A minibinder against a putative snRNP Sm-like protein

The starting design was a minibinder of 94 residues that lay against its target, a putative snRNP Sm-like protein from Nitrososphaerota, by pairing its second strand with a target strand and resting its second helix on nearby loops. All structures and outcomes described here were computed, and none was tested by experiment.

Target sequence: MSENFSMLFLKCINKKITLRMNNGKTINGMLVEYDEFMNMTLNDAREESNENFKNLGNTLIRGSSITAIVLPDEN

Starting design: DEPDEDGIIRLRYPLPEEYHEEAKKKKLEGRKLYFEFKDFDLGVVFDIEGGEPIYELEIRPKKKFSKKALKKLVKKVKKNAEEYAVIAFNILAN

Modelled complex:
Amino acid sequence: MSENFSMLFLKCINKKITLRMNNGKTINGMLVEYDEFMNMTLNDAREESNENFKNLGNTLIRGSSITAIVLPDEN
Amino acid sequence: DEPDEDGIIRLRYPLPEEYHEEAKKKKLEGRKLYFEFKDFDLGVVFDIEGGEPIYELEIRPKKKFSKKALKKLVKKVKKNAEEYAVIAFNILAN
């Protein structure tokens, strides 16, 4: 119940999500699916660093690699 | 629930009992995850208080809030506190 319940991420399905990674890089992409451990499948993913972009295409992001999740204000 | 000297509002809650054994096994004390919003950051920090697992929500404003706006923010964070904690737990424990 609690793991697949998150209305926060349900609203993000098929939308751009931005993640801060434990290696200091930022990844954004379209959230296609996620699991109870916050492993996330992103389409059209792009990895950003200070000066460079790297296209990742369709990729799986391990939940354990996430240090921050960038969210729109929910108000 | 008022800002401290650094402007951080800290809310502390007991971790729900069903997570206690895994939190200790995975050594979650001191671990944290951030949720970034436009006007504030929300940290979820796991800790031990009096021998029992707890979590702390740290609200870190990125702009100046009126007293009324800050109270509304704190109330909304409190309403969703456990959801943030469970998400952070699932990320950090696995």
């Amino acid at each position: 119940m609690s793991e697949n319940f998150s209305m926060l991420f349900l609203k993000c399905i098929n939308k751009k999500i931005t993640l801060r990674m434990n290696n200091g890089k930022t990844i954004n992409g379209m959230l296609v699916e996620y699991d109870e451990f916050m492993n996330m499948t992103l389409n059209d993913a792009r990895e950003e660093s200070n000066e460079n972009f790297k296209n990742l295409g369709n990729t799986l992001i391990r939940g354990s690699s996430i240090t921050a999740i960038v969210l729109p204000d929910e108000n | 629930d008022e800002p401290d000297e650094d402007g951080i509002i800290r809310l502390r809650y007991p971790l729900p009992e069903e997570y206690h054994e895994e939190a200790k096994k995975k050594k979650l004390e001191g671990r944290k995850l951030y949720f970034e919003f436009k006007d504030f950051d929300l940290g979820v920090v796991f800790d031990i208080e009096g021998g029992e697992p707890i979590y702390e929500l740290e609200i870190r404003p990125k702009k100046k809030f009126s007293k009324k706006a800050l109270k509304k923010l704190v109330k909304k964070v409190k309403k969703n506190a456990e959801e943030y904690a469970v998400i952070a737990f699932n990320i950090l424990a696995n």

On the binder's strand, Y34 and E36 made backbone hydrogen bonds with target T67, I69 and L71, F35 packed against the latter two, and E36 formed a salt bridge with target R20. On the helix, E83 hydrogen-bonded to target S6, I87 lay against target S6, F9 and M38, and I91 also met M38. Each mutant was made from, and compared with, the best design so far, here called the working design. Mutations always refer to binder positions.

The helix mutation I91->L ranked worse. Isoleucine had rested on target M38, whereas with leucine the binder could not be placed reliably. As both side chains are hydrophobic and equal in size, the cause was probably shape.

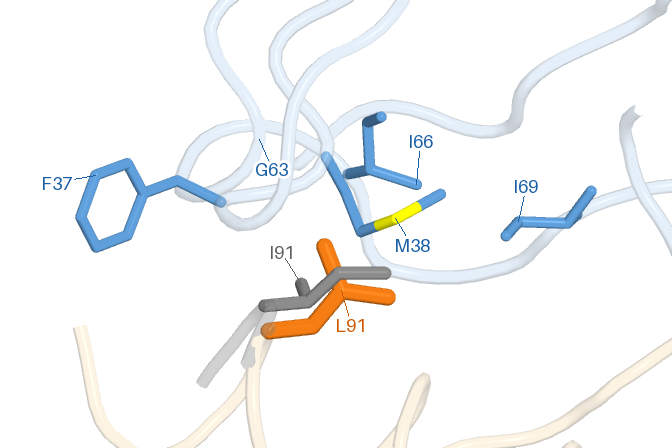
I91->L, with the old side chain in gray, the new one in orange, and target F37, M38, G63, I66 and I69 in blue. The close-ups each come from a single predicted structure, whose polar contacts are dashed; the description keeps to bonds found in a majority of the models.

With I91->V, predicted binding was about the same. Valine kept the contact with target M38, and binder N90 gained one with target F37. Valine and isoleucine, unlike leucine, branch at the beta carbon, which may be what suited this site. The working design retained I91.

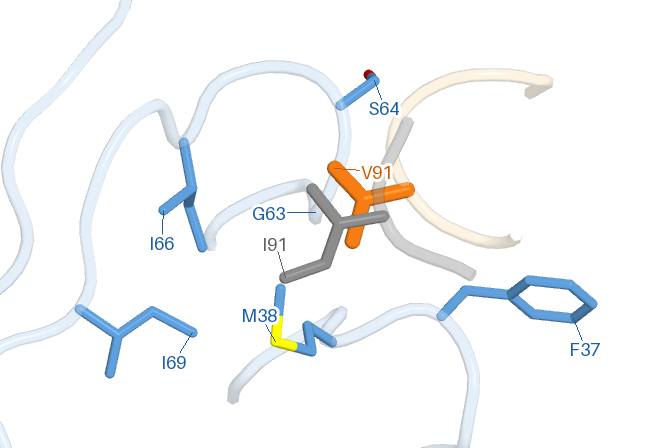
I91->V beside target F37, M38 and I66.

The triple mutant Y34->L, E36->D and E83->D ranked worse. The original residues had supplied the strand pairing, the salt bridge to target R20 and the hydrogen bond to target S6, and the mutant gave no dependable complex. The shorter aspartates may have fallen short of their partners, but no single mutation could be blamed.

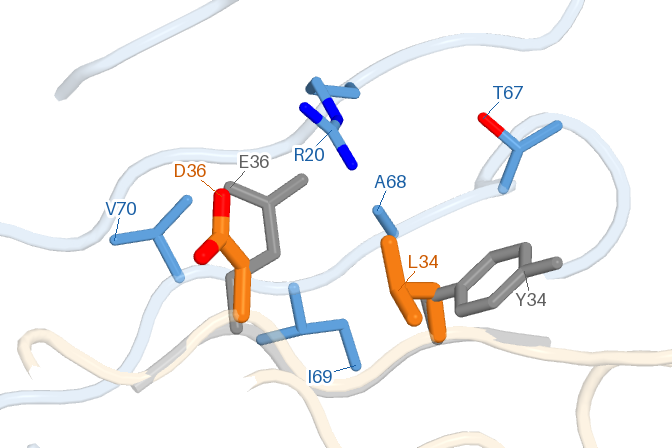
E36->D and Y34->L with target R20 and T67 to V70.

In the loop after the binder's pairing strand, K38->H made little difference to the ranking and was set aside. Lysine had packed against target D73 and bonded to it through its backbone, while histidine only grazed it, suggesting that this contact contributed little.

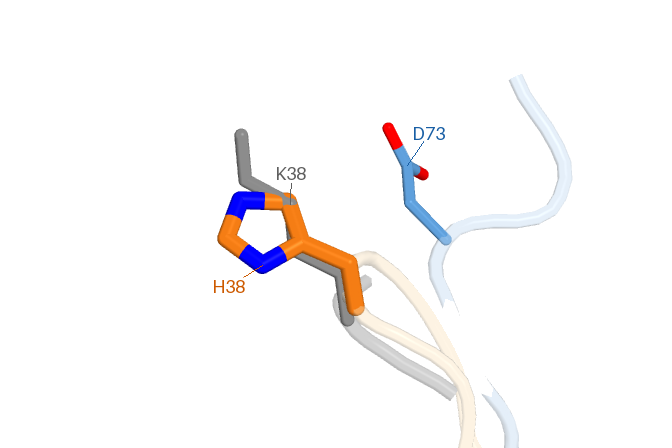
K38->H next to target D73.

Combining F35->Y, D39->Q and E83->L left predicted binding essentially unchanged. Tyrosine covered target I69 and L71 as phenylalanine had, and Q39 replaced a like-charge approach to target D73 with a backbone hydrogen bond. L83 gave up the bond to target S6 for packing on N4, while binder I87 reached target F5. Gains and losses may have cancelled, and none of the mutations was kept.

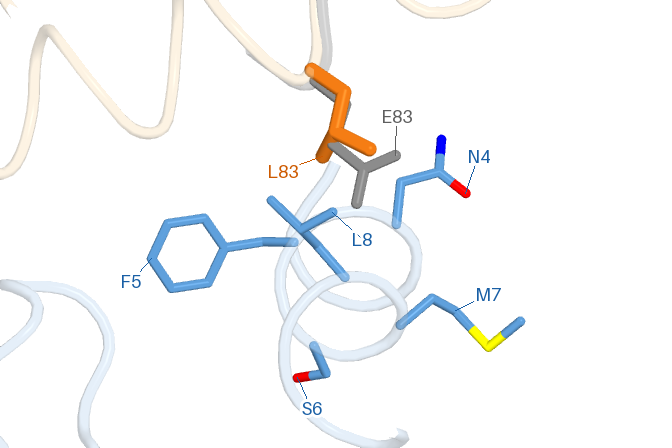
E83->L against target N4 to L8.

Predicted binding was weaker for Y19->Q, E36->K and K76->V. Y19 had only brushed target S2, and K76 had contacted target E74 and N75, but the mutant's placement was too uncertain for comparison. Putting lysine where glutamate had paired with the positive target R20 was a plausible cause, though it was not tested alone.

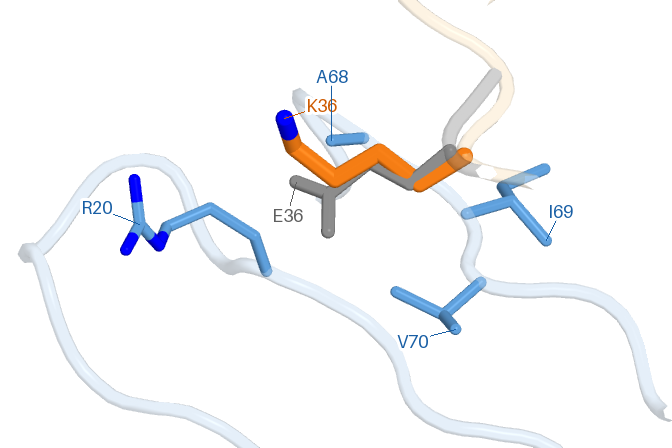
E36->K with target R20, A68, I69 and V70.

The pair F40->Y and E83->Q ranked level with the working design and was not adopted. Neither aromatic residue at position 40 made a lasting target contact. Q83 lay against target N4 and F5 instead of bonding to S6, apparently an even exchange.

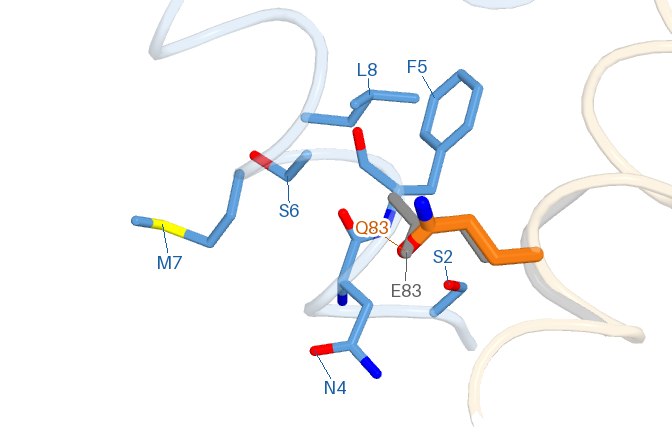
E83->Q near target N4, F5 and S6.

Together, K76->R and I91->L ranked worse. No well-defined complex remained in which to find the former contacts with target E74, N75 and M38. Arginine preserved the charge at position 76, and the leucine, already unfavorable alone, could have accounted for the result.

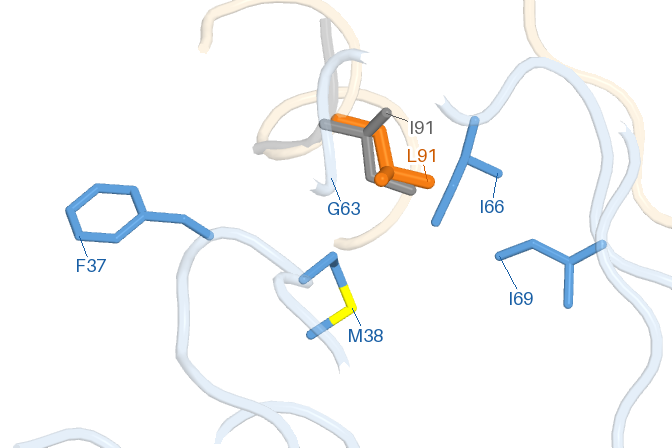
I91->L among target F37, M38, G63, I66 and I69.

Y34->T had no clear effect on the ranking and was not retained. Threonine kept the main-chain bonds to target T67 and I69, so the pairing did not require an aromatic ring. Binder E36 lost its packing on target R20, and binder K38 its backbone bond to target D73, at no evident cost.

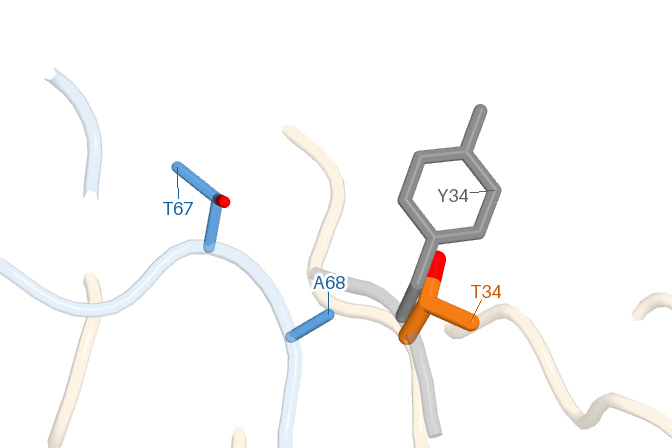
Y34->T beside target T67 and A68.

The mutant carrying Y34->I, G43->A and I87->A ranked better and became the working design. I34 preserved the strand pairing, and position 43 had no stable target contact before or after. Where I87 had pressed on target S6, F9 and M38, alanine only skimmed L8, F9 and M38. Binder Y84 gained packing on target L8, and E83 lost its bond to target S6. A smaller residue may have let the helix settle differently, and isoleucine favors strands, but these effects were not separated.

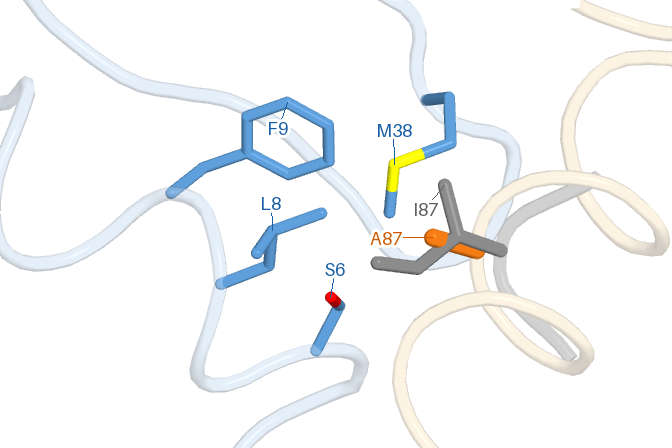
I87->A facing target S6, L8, F9 and M38.

K76->G, A87->M and I91->R jointly weakened predicted binding. These positions had touched target E74 and the hydrophobic surface around M38, and the mutant found no convincing position on the target. Glycine in a helix, renewed bulk at 87 and a charge at 91 were all possible liabilities.

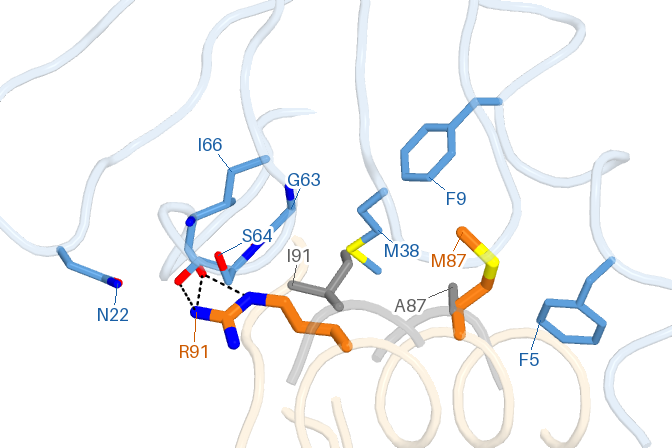
I91->R and A87->M with target F5, F9, M38 and I66.

On its own, E36->D ranked far worse. Glutamate had bridged to target R20, packed on A68 and V70, and paired with the backbone of I69 and L71; with aspartate, the binding mode became uncertain. Because the charge was unchanged, the loss probably reflected aspartate's shorter reach or its poorer fit to a strand.

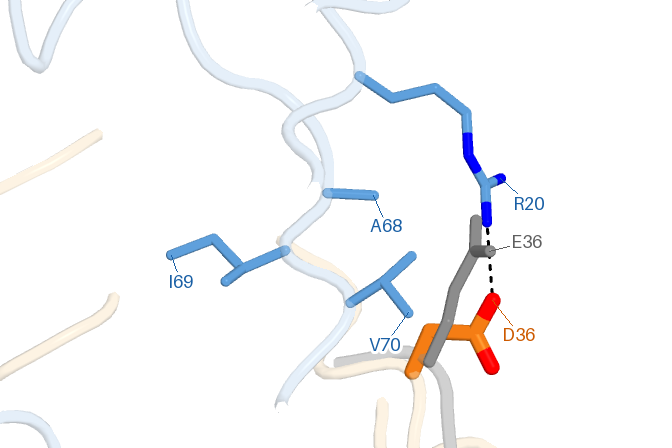
E36->D opposite target R20, A68, I69 and V70.

The strand mutation L33->I strengthened predicted binding and was carried forward. Leucine had touched target I66 and T67, and isoleucine touched only T67. Binder I34 gained packing on target A68, while K76 lost its packing on target E74. These contacts did not clearly explain the gain, although beta branching may have steadied the strand.

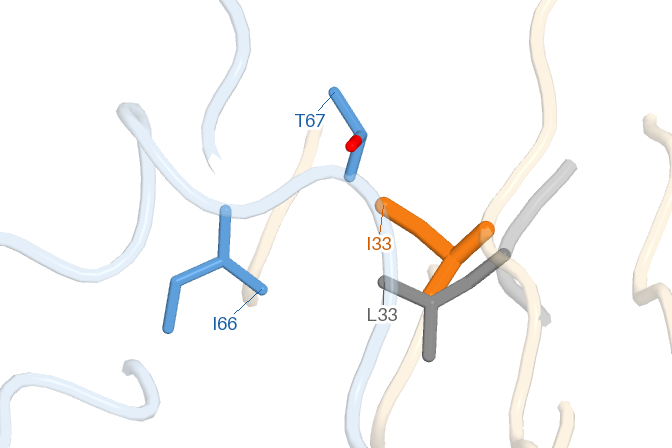
L33->I alongside target I66 and T67.

With E83->Q and V86->I, the design ranked better, and both were kept. Q83 still packed on target L8 and added a hydrogen bond to the backbone of M7, while the larger I86 turned a marginal contact with target F5 into packing. An amide can donate hydrogen bonds that a carboxylate cannot, but E83->Q had appeared earlier in a neutral mutant, so the benefit may have depended on I86 or on the intervening mutations.

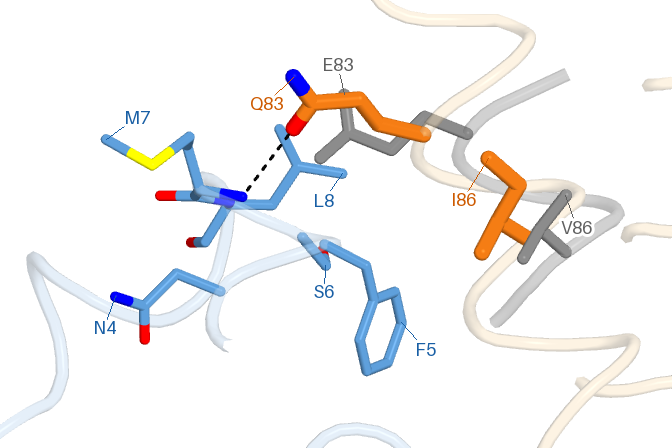
E83->Q and V86->I along target N4 to L8.

Y13->M, in the binder's first strand, gave stronger predicted binding and joined the working design. Neither residue consistently touched the target. Binder I86 gained a contact with target S6, so the effect may have been indirect, through the binder's own fold.

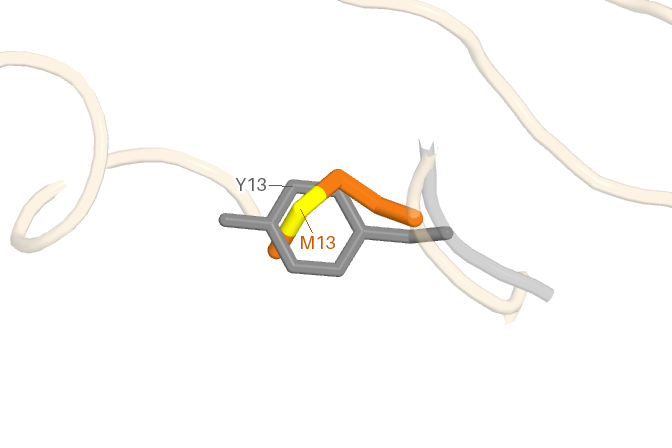
Y13->M, with no target residue near enough to be drawn.

The ranking hardly moved with A87->S and N90->L, and neither was kept. S87 exchanged packing on target F9 for a hydrogen bond to S6, while binder Q83 lost the bonds it had by then formed to that serine. L90 packed on target N4 and F5 in place of asparagine's bonds to the backbone of target N4 and E36. The interface seemed to have traded contacts evenly.

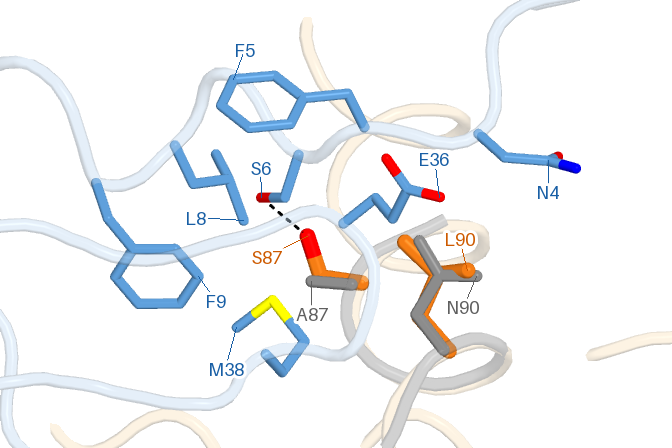
N90->L and A87->S with target N4, F5, S6, F9 and E36.

Predicted binding was far weaker after I33->L, K38->A and I91->F. Isoleucine at 91 had met only target M38, whereas phenylalanine also reached F9, M40, G63, I66 and I69. L33 regained target I66, but A38 scarcely met target D73, and binder Q83 lost its bonds to target S6 and M7. The ring may have displaced the helix despite its added contacts, although the mutant also undid a favorable mutation at 33.

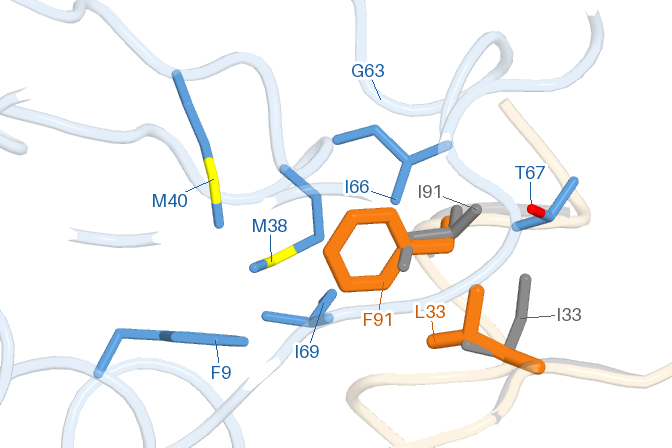
I91->F and I33->L with target F9, M38, M40, I66, T67 and I69.

The combination H20->R, I33->L and Q83->E ranked worse. Position 20 made no persistent target contact in either form, and L33 again reached target I66. E83 sat only loosely by target S6, M7 and L8, where glutamine had bonded and packed. Either reversion could have contributed.

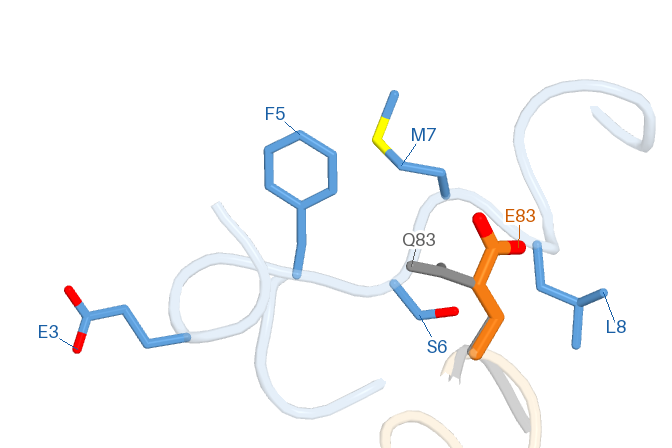
Q83->E near target S6, M7 and L8.

The best design overall was therefore the one obtained with Y13->M, which also carried L33->I, Y34->I, G43->A, E83->Q, V86->I and I87->A. It ranked far better than the starting design, and its interface was predicted with confidence.

Final design: DEPDEDGIIRLRMPLPEEYHEEAKKKKLEGRKIIFEFKDFDLAVVFDIEGGEPIYELEIRPKKKFSKKALKKLVKKVKKNAEQYAIAAFNILAN

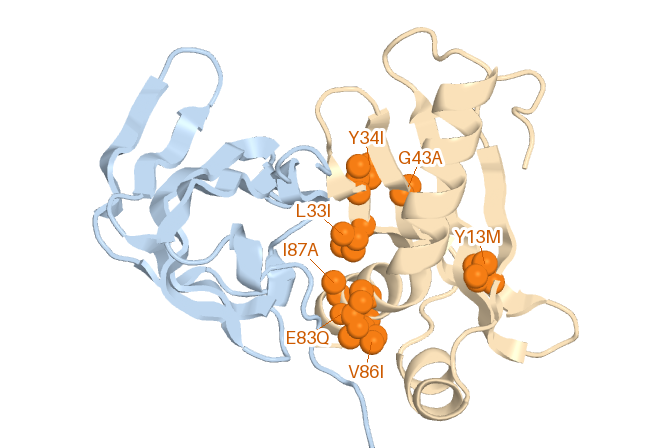
The final complex, with the target in pale blue, the binder in pale orange and the side chains changed from the start as orange spheres.

For this target, the predictions favored a binder strand, positions 33 to 36, laid along target T67 to L71. It fared best with isoleucine at 33, a residue such as isoleucine that preserved the pairing at 34, an aromatic ring at 35 over target I69 and L71, and especially glutamate at 36 facing target R20. The adjoining binder loop at 38 and 39 appeared more tolerant.

On the binder's helix, the favored combination was glutamine at 83 bonding to target S6 and M7, tyrosine at 84 on target L8, isoleucine at 86 on target F5, a small residue at 87 by target F9, and a beta-branched hydrophobic residue at 91 on target M38. The predictions argued against aspartate at 36 and leucine at 91 and, on evidence from combined mutants only, against a positive charge at 36 or a bulky or charged side chain at 91.